# A nanobody against a Cyclobacteriaceae sigma factor

A phenylalanine, the second of an adjacent pair on a target helix, sits where all three binding loops of the starting nanobody meet. The target is a sigma-70 family RNA polymerase sigma factor from Cyclobacteriaceae, or possibly one domain of it.

Target sequence: MQDLQNSREFENPFSFSKDNGHLADDASIWNLFKSGNESAFIKIYESNFDRLYAYGLRITKDKDLVKDSIQDLFIELRKGRNNLGNTDNIKFYLFKCLKRKIIKESGKWYSNLEDINDNYFFSFNFSHEHHLINRQIDEEQVMKLDLAVKKLSPRKKEVIYYFFYEGLSYQQIQEIMGLENIKSARNLIYKALDFLREVLK

Starting nanobody: EVQLQASGGGLVQPGGSLRLSCAASGINNGPLMVSWYRQAPGKQREVVATIILWVLLKYQDSVEGRFTISRDMAKNTVYLQMNSLKPEDTAVYFCNAGLNFRTRQGYWGQGTQVTVSS

The predicted pose of the binder on its target:
Amino acid sequence: MQDLQNSREFENPFSFSKDNGHLADDASIWNLFKSGNESAFIKIYESNFDRLYAYGLRITKDKDLVKDSIQDLFIELRKGRNNLGNTDNIKFYLFKCLKRKIIKESGKWYSNLEDINDNYFFSFNFSHEHHLINRQIDEEQVMKLDLAVKKLSPRKKEVIYYFFYEGLSYQQIQEIMGLENIKSARNLIYKALDFLREVLK
Amino acid sequence: EVQLQASGGGLVQPGGSLRLSCAASGINNGPLMVSWYRQAPGKQREVVATIILWVLLKYQDSVEGRFTISRDMAKNTVYLQMNSLKPEDTAVYFCNAGLNFRTRQGYWGQGTQVTVSS
Repeated sequence: MQDLQNSREFENPFSFSKDNGHLADDASIWNLFKSGNESAFIKIYESNFDRLYAYGLRITKDKDLVKDSIQDLFIELRKGRNNLGNTDNIKFYLFKCLKRKIIKESGKWYSNLEDINDNYFFSFNFSHEHHLINRQIDEEQVMKLDLAVKKLSPRKKEVIYYFFYEGLSYQQIQEIMGLENIKSARNLIYKALDFLREVLK
Repeated sequence: EVQLQASGGGLVQPGGSLRLSCAASGINNGPLMVSWYRQAPGKQREVVATIILWVLLKYQDSVEGRFTISRDMAKNTVYLQMNSLKPEDTAVYFCNAGLNFRTRQGYWGQGTQVTVSS
């Protein structure tokens, strides 16, 4: 299977009329991609590949699975673009797609959600957020937070990552984590924060 | 567009109390980190209190035990409860918010004047 980094060298095999590169928002870029604009597709791929790779590695340690899943994701998007729904947040759309593909490939034989929860993995390390942490808190506080975050269950780590690192809304968190409703997303965040508060006492 | 508004300042006698508010709008989530700063006349702006991940609190030594930082997640608002106020607490108070881990400089609110005088 091809490495997705090699796929970033993928040439557009077609000439296409280029009219601009000034599209300002995700909804406009997404609509151009859906209509067949190859420059929009390439922009979506190039702008999001590194973020998707880093995100995928939080869900699984299998680097080849992440690369293969990203490649499959973009192949499927390109092939099916005429039937895609609208979005104004391409990053979130792609996160959902990638998470679904990785979970499906890693959990092919599980029979219920409890099995996948037992093997669920999510990696998040607070101390690796160098820029913000270095300017706003000292290294001792970073270490305390990092130790506390490491004690969170995988689901609680995941929700903290989405909420504070990626800045996803409660609605988006509800969607990507498959929660019953927005209240469930809020409650999971509160439970994670309560846990951190108890550990940091 | 992210906006922060600090409010709640005023004139108070020594030993009195005030509660400052830092309200955020234009965001879906509460800030990752909020710091209260103050700047007295002729002095540099200094950090007074910080709340991180809504759980980790840090205070400047001179205000610990007297000031309490807290938040209301529903209103996207962070508070600074200031008790046992002293004349040396007189300053313009500002809030700075880092919205998520990707925020490099954070957002500043307009200041609110706190004056502690007889």

Numbering is sequential along each chain, with no antibody scheme applied. That phenylalanine is the target's Phe164. The nanobody's CDR1 runs beside it, CDR2 covers a largely hydrophobic surface from Leu145 to Leu200, and CDR3 lies over Phe126, His131 and Tyr165.

Nothing here is measured in the lab: the structures are predicted, and each effect is judged from the computed interface. Every mutant is made from the reference, the best design so far, and its replacements are kept only if it ranks better.

## CDR3 and the edge of CDR1

G98R puts a long, charged side chain on a CDR3 glycine that has no stable contact with the target. The replacement is predicted to be neutral. The pose shifts, and the arginine only grazes the target's His131, Leu132 and Asn134, probably too lightly to matter.

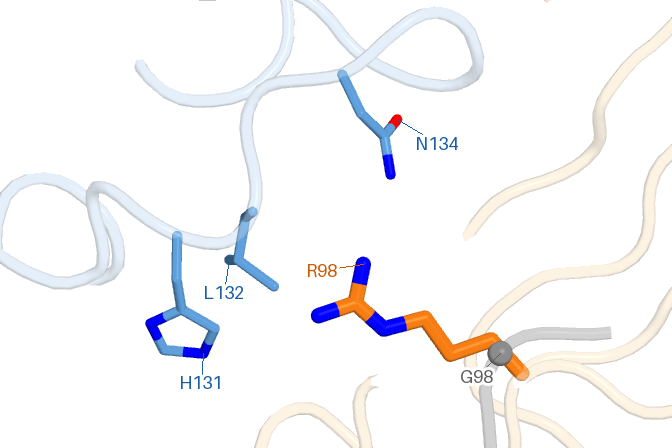
G98R near the target's His131, Leu132 and Asn134, with the old side chain gray, the new one orange and target residues blue. Throughout, dashed lines are the polar contacts of just the one model drawn; some don't hold up in repeat predictions, and the text doesn't count them.

F101L acts further along CDR3, where Phe101 rests against the target's Phe126 and Tyr165 and forms a main-chain hydrogen bond with Phe164. This mutant scores above the starting design and becomes the reference. Leucine keeps those contacts and adds Glu129, His131 and Leu132, so a smaller, branched side chain may fit this surface more easily than a flat ring. The nanobody also shifts toward the target's N-terminal segment: its Met33 meets Pro13, and its Arg104 and Gly106 bond to Ser15, backbone to backbone.

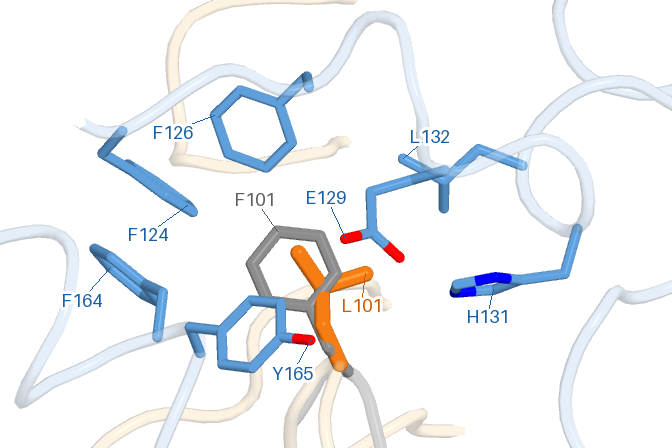
F101L among the target's Phe126, His131, Phe164 and Tyr165, with the old binder laid onto the new pose.

In CDR1, N28G removes a side chain that lies against the target's Ser169. The mutant ranks far worse, and the complex can no longer be modelled reliably. That small contact hardly explains so large an effect; glycine may also loosen the loop.

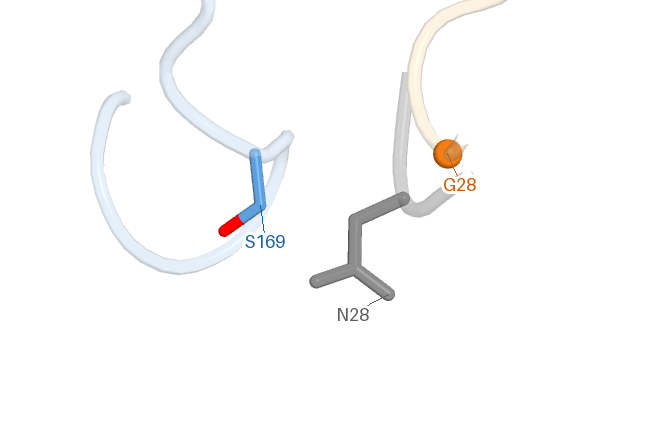
N28G beside the target's Ser169.

G106Y adds a ring to the CDR3 glycine whose backbone bonds to the target's Ser15. The ranking hardly moves. In a shifted pose the tyrosine leans on Asn134, while the bonds to Ser15 disappear, along with the contacts of the binder's Met33 with Pro13 and Phe14. Gains and losses seem to cancel.

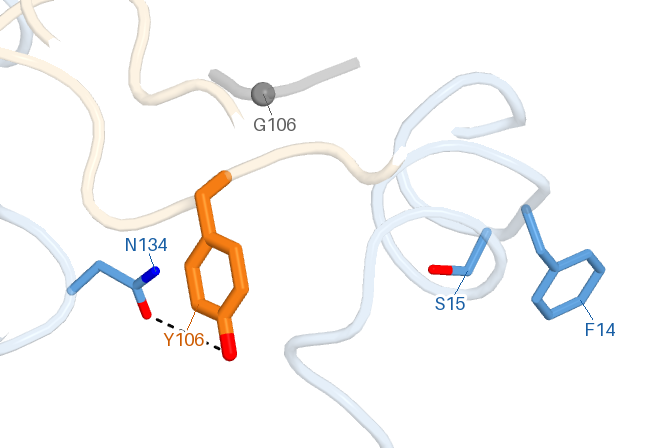
G106Y with the target's Phe14, Ser15 and Asn134.

N28L and R104A come together. The binder's Asn28 touches Ser169, while its Arg104 lies against Phe14 and His131 and bonds to the Ser15 backbone. The modelled interaction gets weaker. The pose moves and neither new residue holds a lasting contact, so either replacement could be responsible.

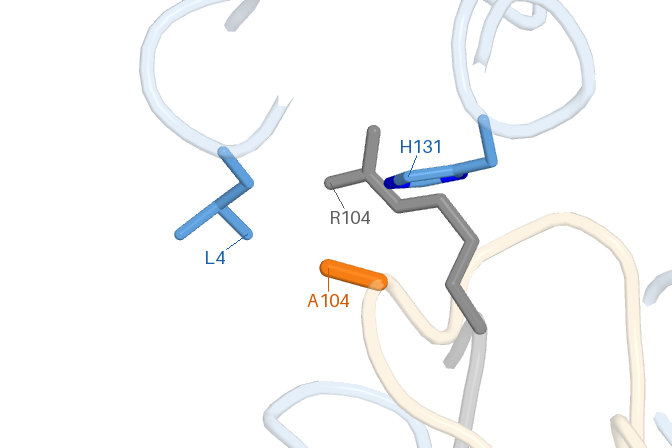
R104A with the target's Leu4 and His131, the old binder laid onto the new pose.

G98S tries a small polar side chain on Gly98, which in this reference brushes the target's Phe14. It scores below the reference. Serine finds no steady partner, and the binder shifts away from the N-terminal segment. Since arginine was tolerated here, albeit in the starting design, simple crowding is an unlikely explanation.

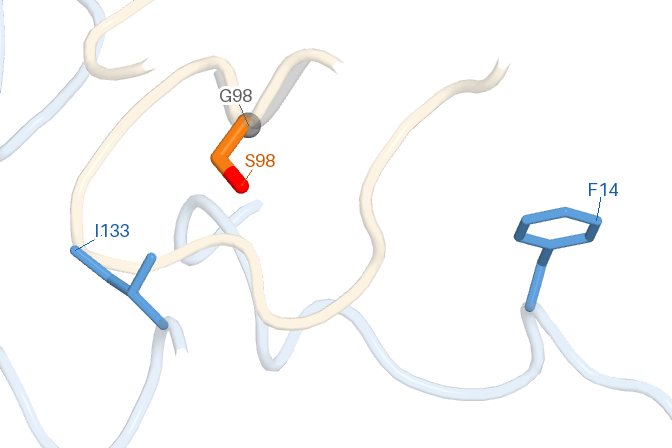
G98S with the target's Phe14 and Ile133.

## The CDR2 face and the neighbouring CDR3

L57M changes a CDR2 leucine that only skims the target's Gln141, and is predicted to be deleterious. Methionine is just as peripheral, so its own contacts do not explain the result. The pose does shift, and the binder's Leu53 loses Leu145, which hints at an indirect effect on the loop.

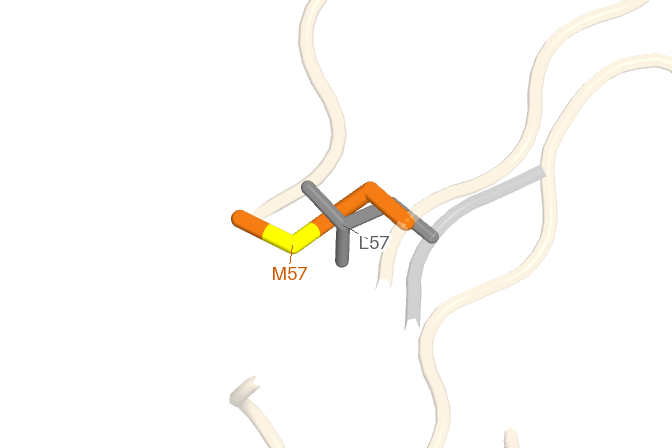
L57M, with no target residue close enough to be drawn.

V55W enlarges a CDR2 valine nestled against the target's Leu196, Arg197 and Leu200. The mutant scores far below the reference, with no dependable placement of the nanobody. The likely reason is steric: a spot against the helix that suits valine may have no room for an indole.

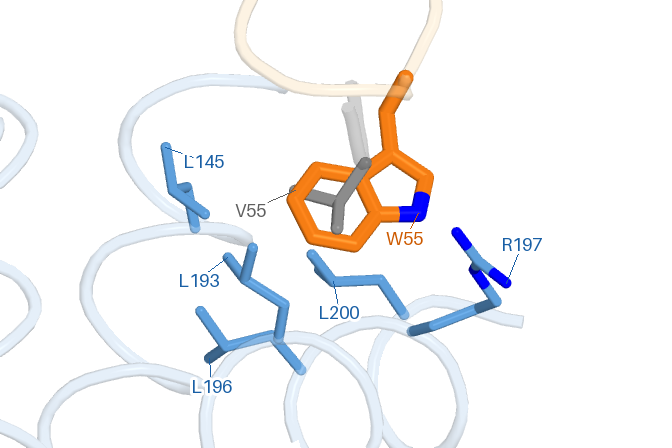
V55W with the target's Leu145, Leu193, Leu196, Arg197 and Leu200.

Back in CDR3, R104D reverses the charge of the arginine that contacts the target's Phe14, Ser15 and His131. This mutant ranks worse. Aspartate still touches His131 and even hydrogen-bonds to it, but the pose shifts, Phe14 and Ser15 are lost, and the binder's Ser35 no longer bonds to Gln136. Alanine here was also part of a poorer mutant, so arginine's length or positive charge may be useful.

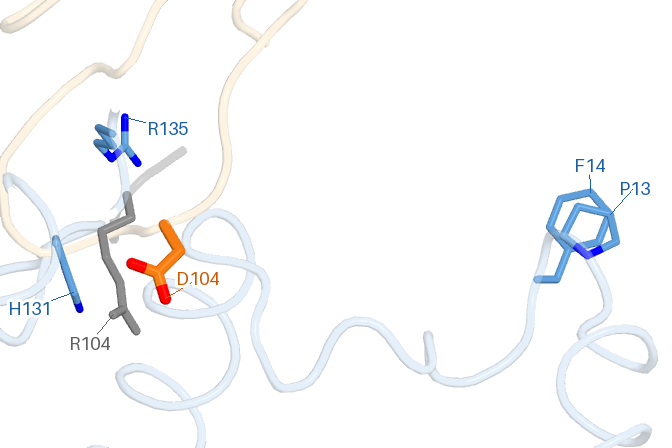
R104D with the target's Pro13, Phe14, His131 and Arg135.

L56A trims a CDR2 leucine that makes only glancing contact with the target's Ile137 and Gln141. The replacement is predicted to be strongly deleterious, and no trustworthy arrangement of the complex emerges. Such light contacts do not account for this. The leucine may instead support the shape of the hydrophobic loop.

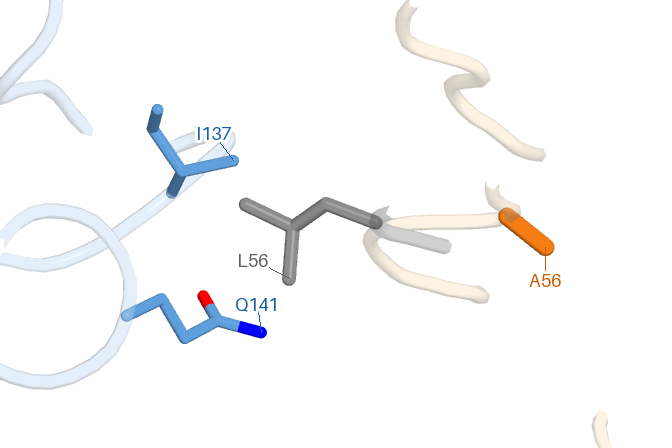
L56A by the target's Ile137 and Gln141, with the mutant laid onto the earlier design's pose.

L99G removes a CDR3 side chain that sits at the fringe of the target's Phe14 and Phe164. The modelled interaction weakens. The glycine backbone finds a hydrogen bond to His130, but the pose shifts and the binder's Asn100 leaves Gly167. Leucine may help hold CDR3 in shape more than it grips the target.

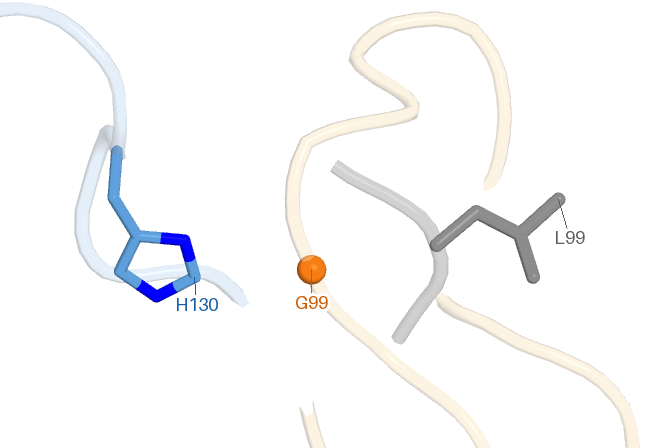
L99G near the target's His130, with the old binder laid onto the new pose.

L53M alters the CDR2 leucine set among the target's Phe126, Leu145 and Phe164. The mutant ranks better and becomes the reference, now carrying both F101L and L53M. Methionine has the same partners in the same pose, so the contacts alone do not explain the gain, though an unbranched, flexible side chain may fill this hollow more comfortably. Elsewhere the binder's Leu56 settles against Ile137, its Gln105 bonds to Asn20, and its Leu101 trades His131 and Leu132 for Ile133.

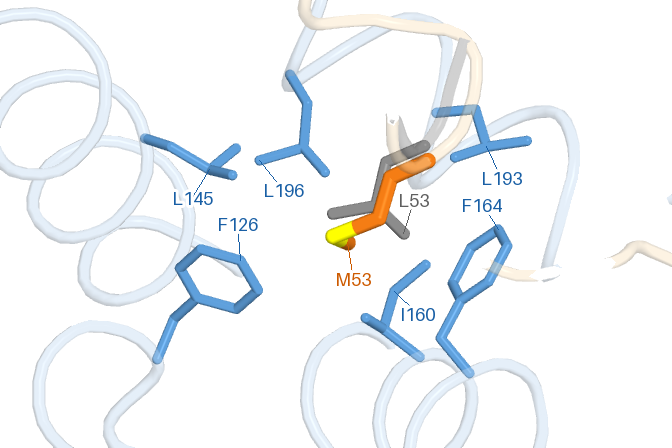
L53M among the target's Phe126, Leu145, Ile160, Phe164, Leu193 and Leu196.

## The loops around Phe163 and Phe164

L99N and N100T change adjacent CDR3 residues. Leu99 just reaches the target's Phe164, and Asn100 lies against Glu166 and Gly167. The pair scores below the reference. In the shifted pose Asn99 stays marginal and Thr100 has no persistent contact. Losing the Asn100 contacts could explain this, but so could losing the leucine, as L99G suggests.

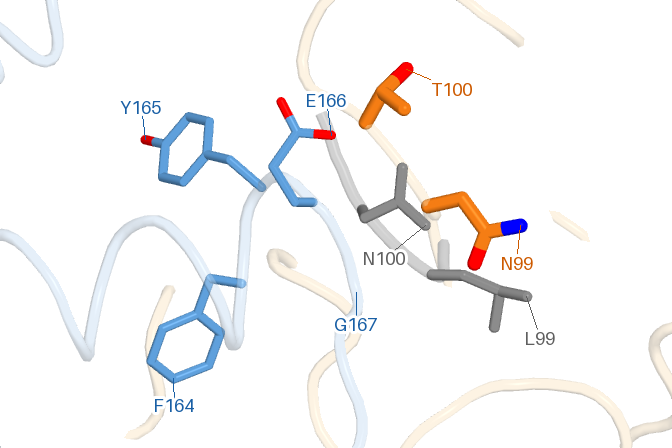
L99N and N100T beside the target's Phe164, Tyr165, Glu166 and Gly167.

L57R puts a charge on the CDR2 leucine that skims the target's Gln141. The mutant scores level with the reference. Arginine has the same faint contact and the pose holds, as expected of a position at the rim. Why methionine fared worse in the earlier reference remains unclear.

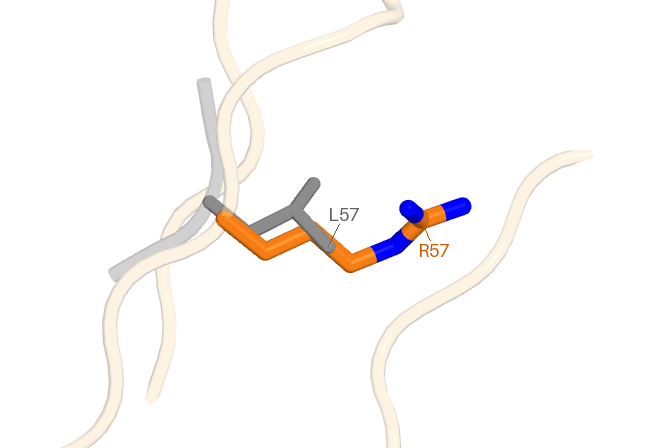
L57R, with no target residue near enough to appear.

L101F and Y107R are made together in CDR3. Leu101 touches the target's Phe126, Glu129, Ile133 and Tyr165 and bonds to the backbone of Phe164 and Tyr165, while Tyr107 hydrogen-bonds to Asn20. The modelled interaction gets much weaker. The pose shifts, and the restored ring reaches Phe124 and Phe164 but gives up Glu129 and the backbone bond to Tyr165. Arg107 finds no stable partner. The result agrees with the earlier preference for leucine at 101, although Y107R may account for much of the drop.

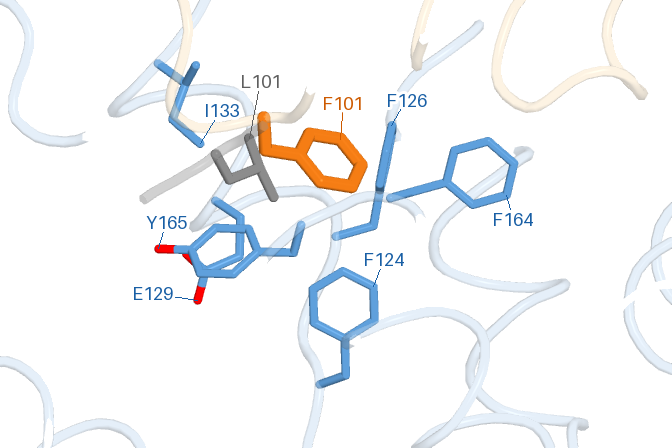
L101F among the target's Phe124, Phe126, Glu129, Ile133, Phe164 and Tyr165.

G30P and G98R replace a glycine in CDR1 and another in CDR3. Gly30 lightly touches the target's Phe163 and Phe164, and Gly98 brushes Phe14. The combination is predicted to be beneficial and becomes the reference. Pro30 rests against Phe163, while Arg98 lies along His131 and hydrogen-bonds to it. As the pose shifts, the binder's Met53 reaches Ile160 and its Thr50 bonds to the Gln136 backbone, while CDR1 releases Pro13 and Phe14. Proline may stiffen CDR1 while offering a nonpolar face to the aromatic ring. G98R alone was neutral, but in a different background, so neither replacement can be given the credit.

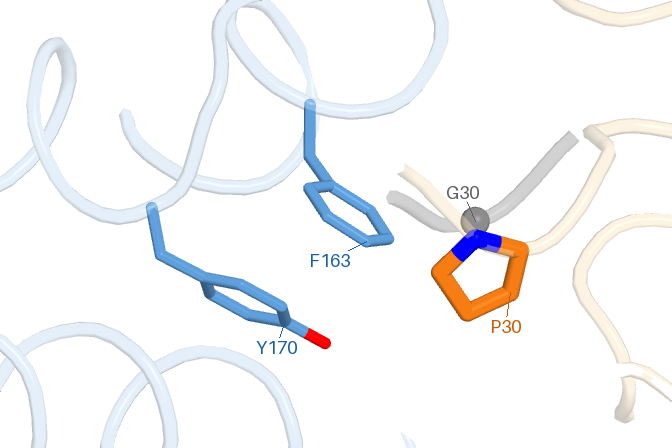
G30P beside the target's Phe163 and Tyr170.

## The assembled interface

The best design carries G30P, L53M, G98R and F101L. It ranks far better than the start, and its interface is predicted with confidence.

Final nanobody: EVQLQASGGGLVQPGGSLRLSCAASGINNPPLMVSWYRQAPGKQREVVATIIMWVLLKYQDSVEGRFTISRDMAKNTVYLQMNSLKPEDTAVYFCNARLNLRTRQGYWGQGTQVTVSS

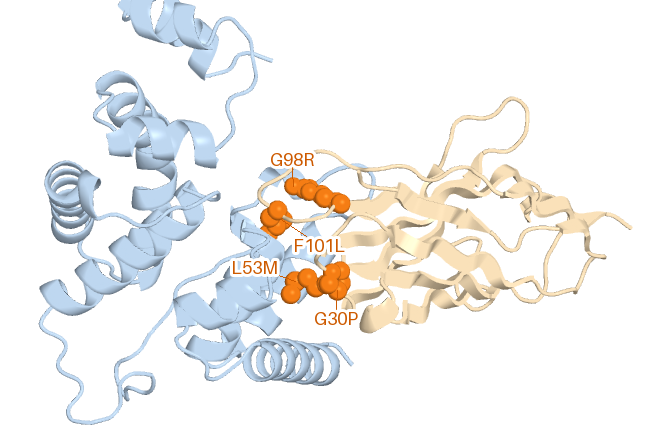
The final complex, with the target pale blue, the binder pale orange and side chains that differ from the start as orange spheres.

## What this target asks of a binder

The predictions favor closely fitted hydrophobic side chains around the target's Phe164. On the binder, that means methionine at 53 for the hollow lined by Phe126, Leu145 and Ile160, with Leu32 and Trp54 against Phe164 itself and a compact valine at 55 against Leu193, Leu196, Arg197 and Leu200. At 101 they prefer leucine to phenylalanine, with the backbone bond to Phe164 intact.

Around this core they favor Pro30 against Phe163 together with Arg98 at His131, and keeping Arg104 and the Leu99–Asn100 pair. The binder's Lys58 and Arg102 form salt bridges with Asp138 and Glu166, though neither position is tested. Contact with the target's N-terminal segment appears dispensable, since the best design does without it.

The predictions argue against a bulky ring at 55, an acid at 104, serine at 98 and methionine at 57, although arginine at 57 and tyrosine at 106 are tolerated. They also warn against cutting Asn28, Leu56 or Leu99 down to glycine or alanine: these residues touch the target only modestly, yet each truncation weakens the modelled interaction.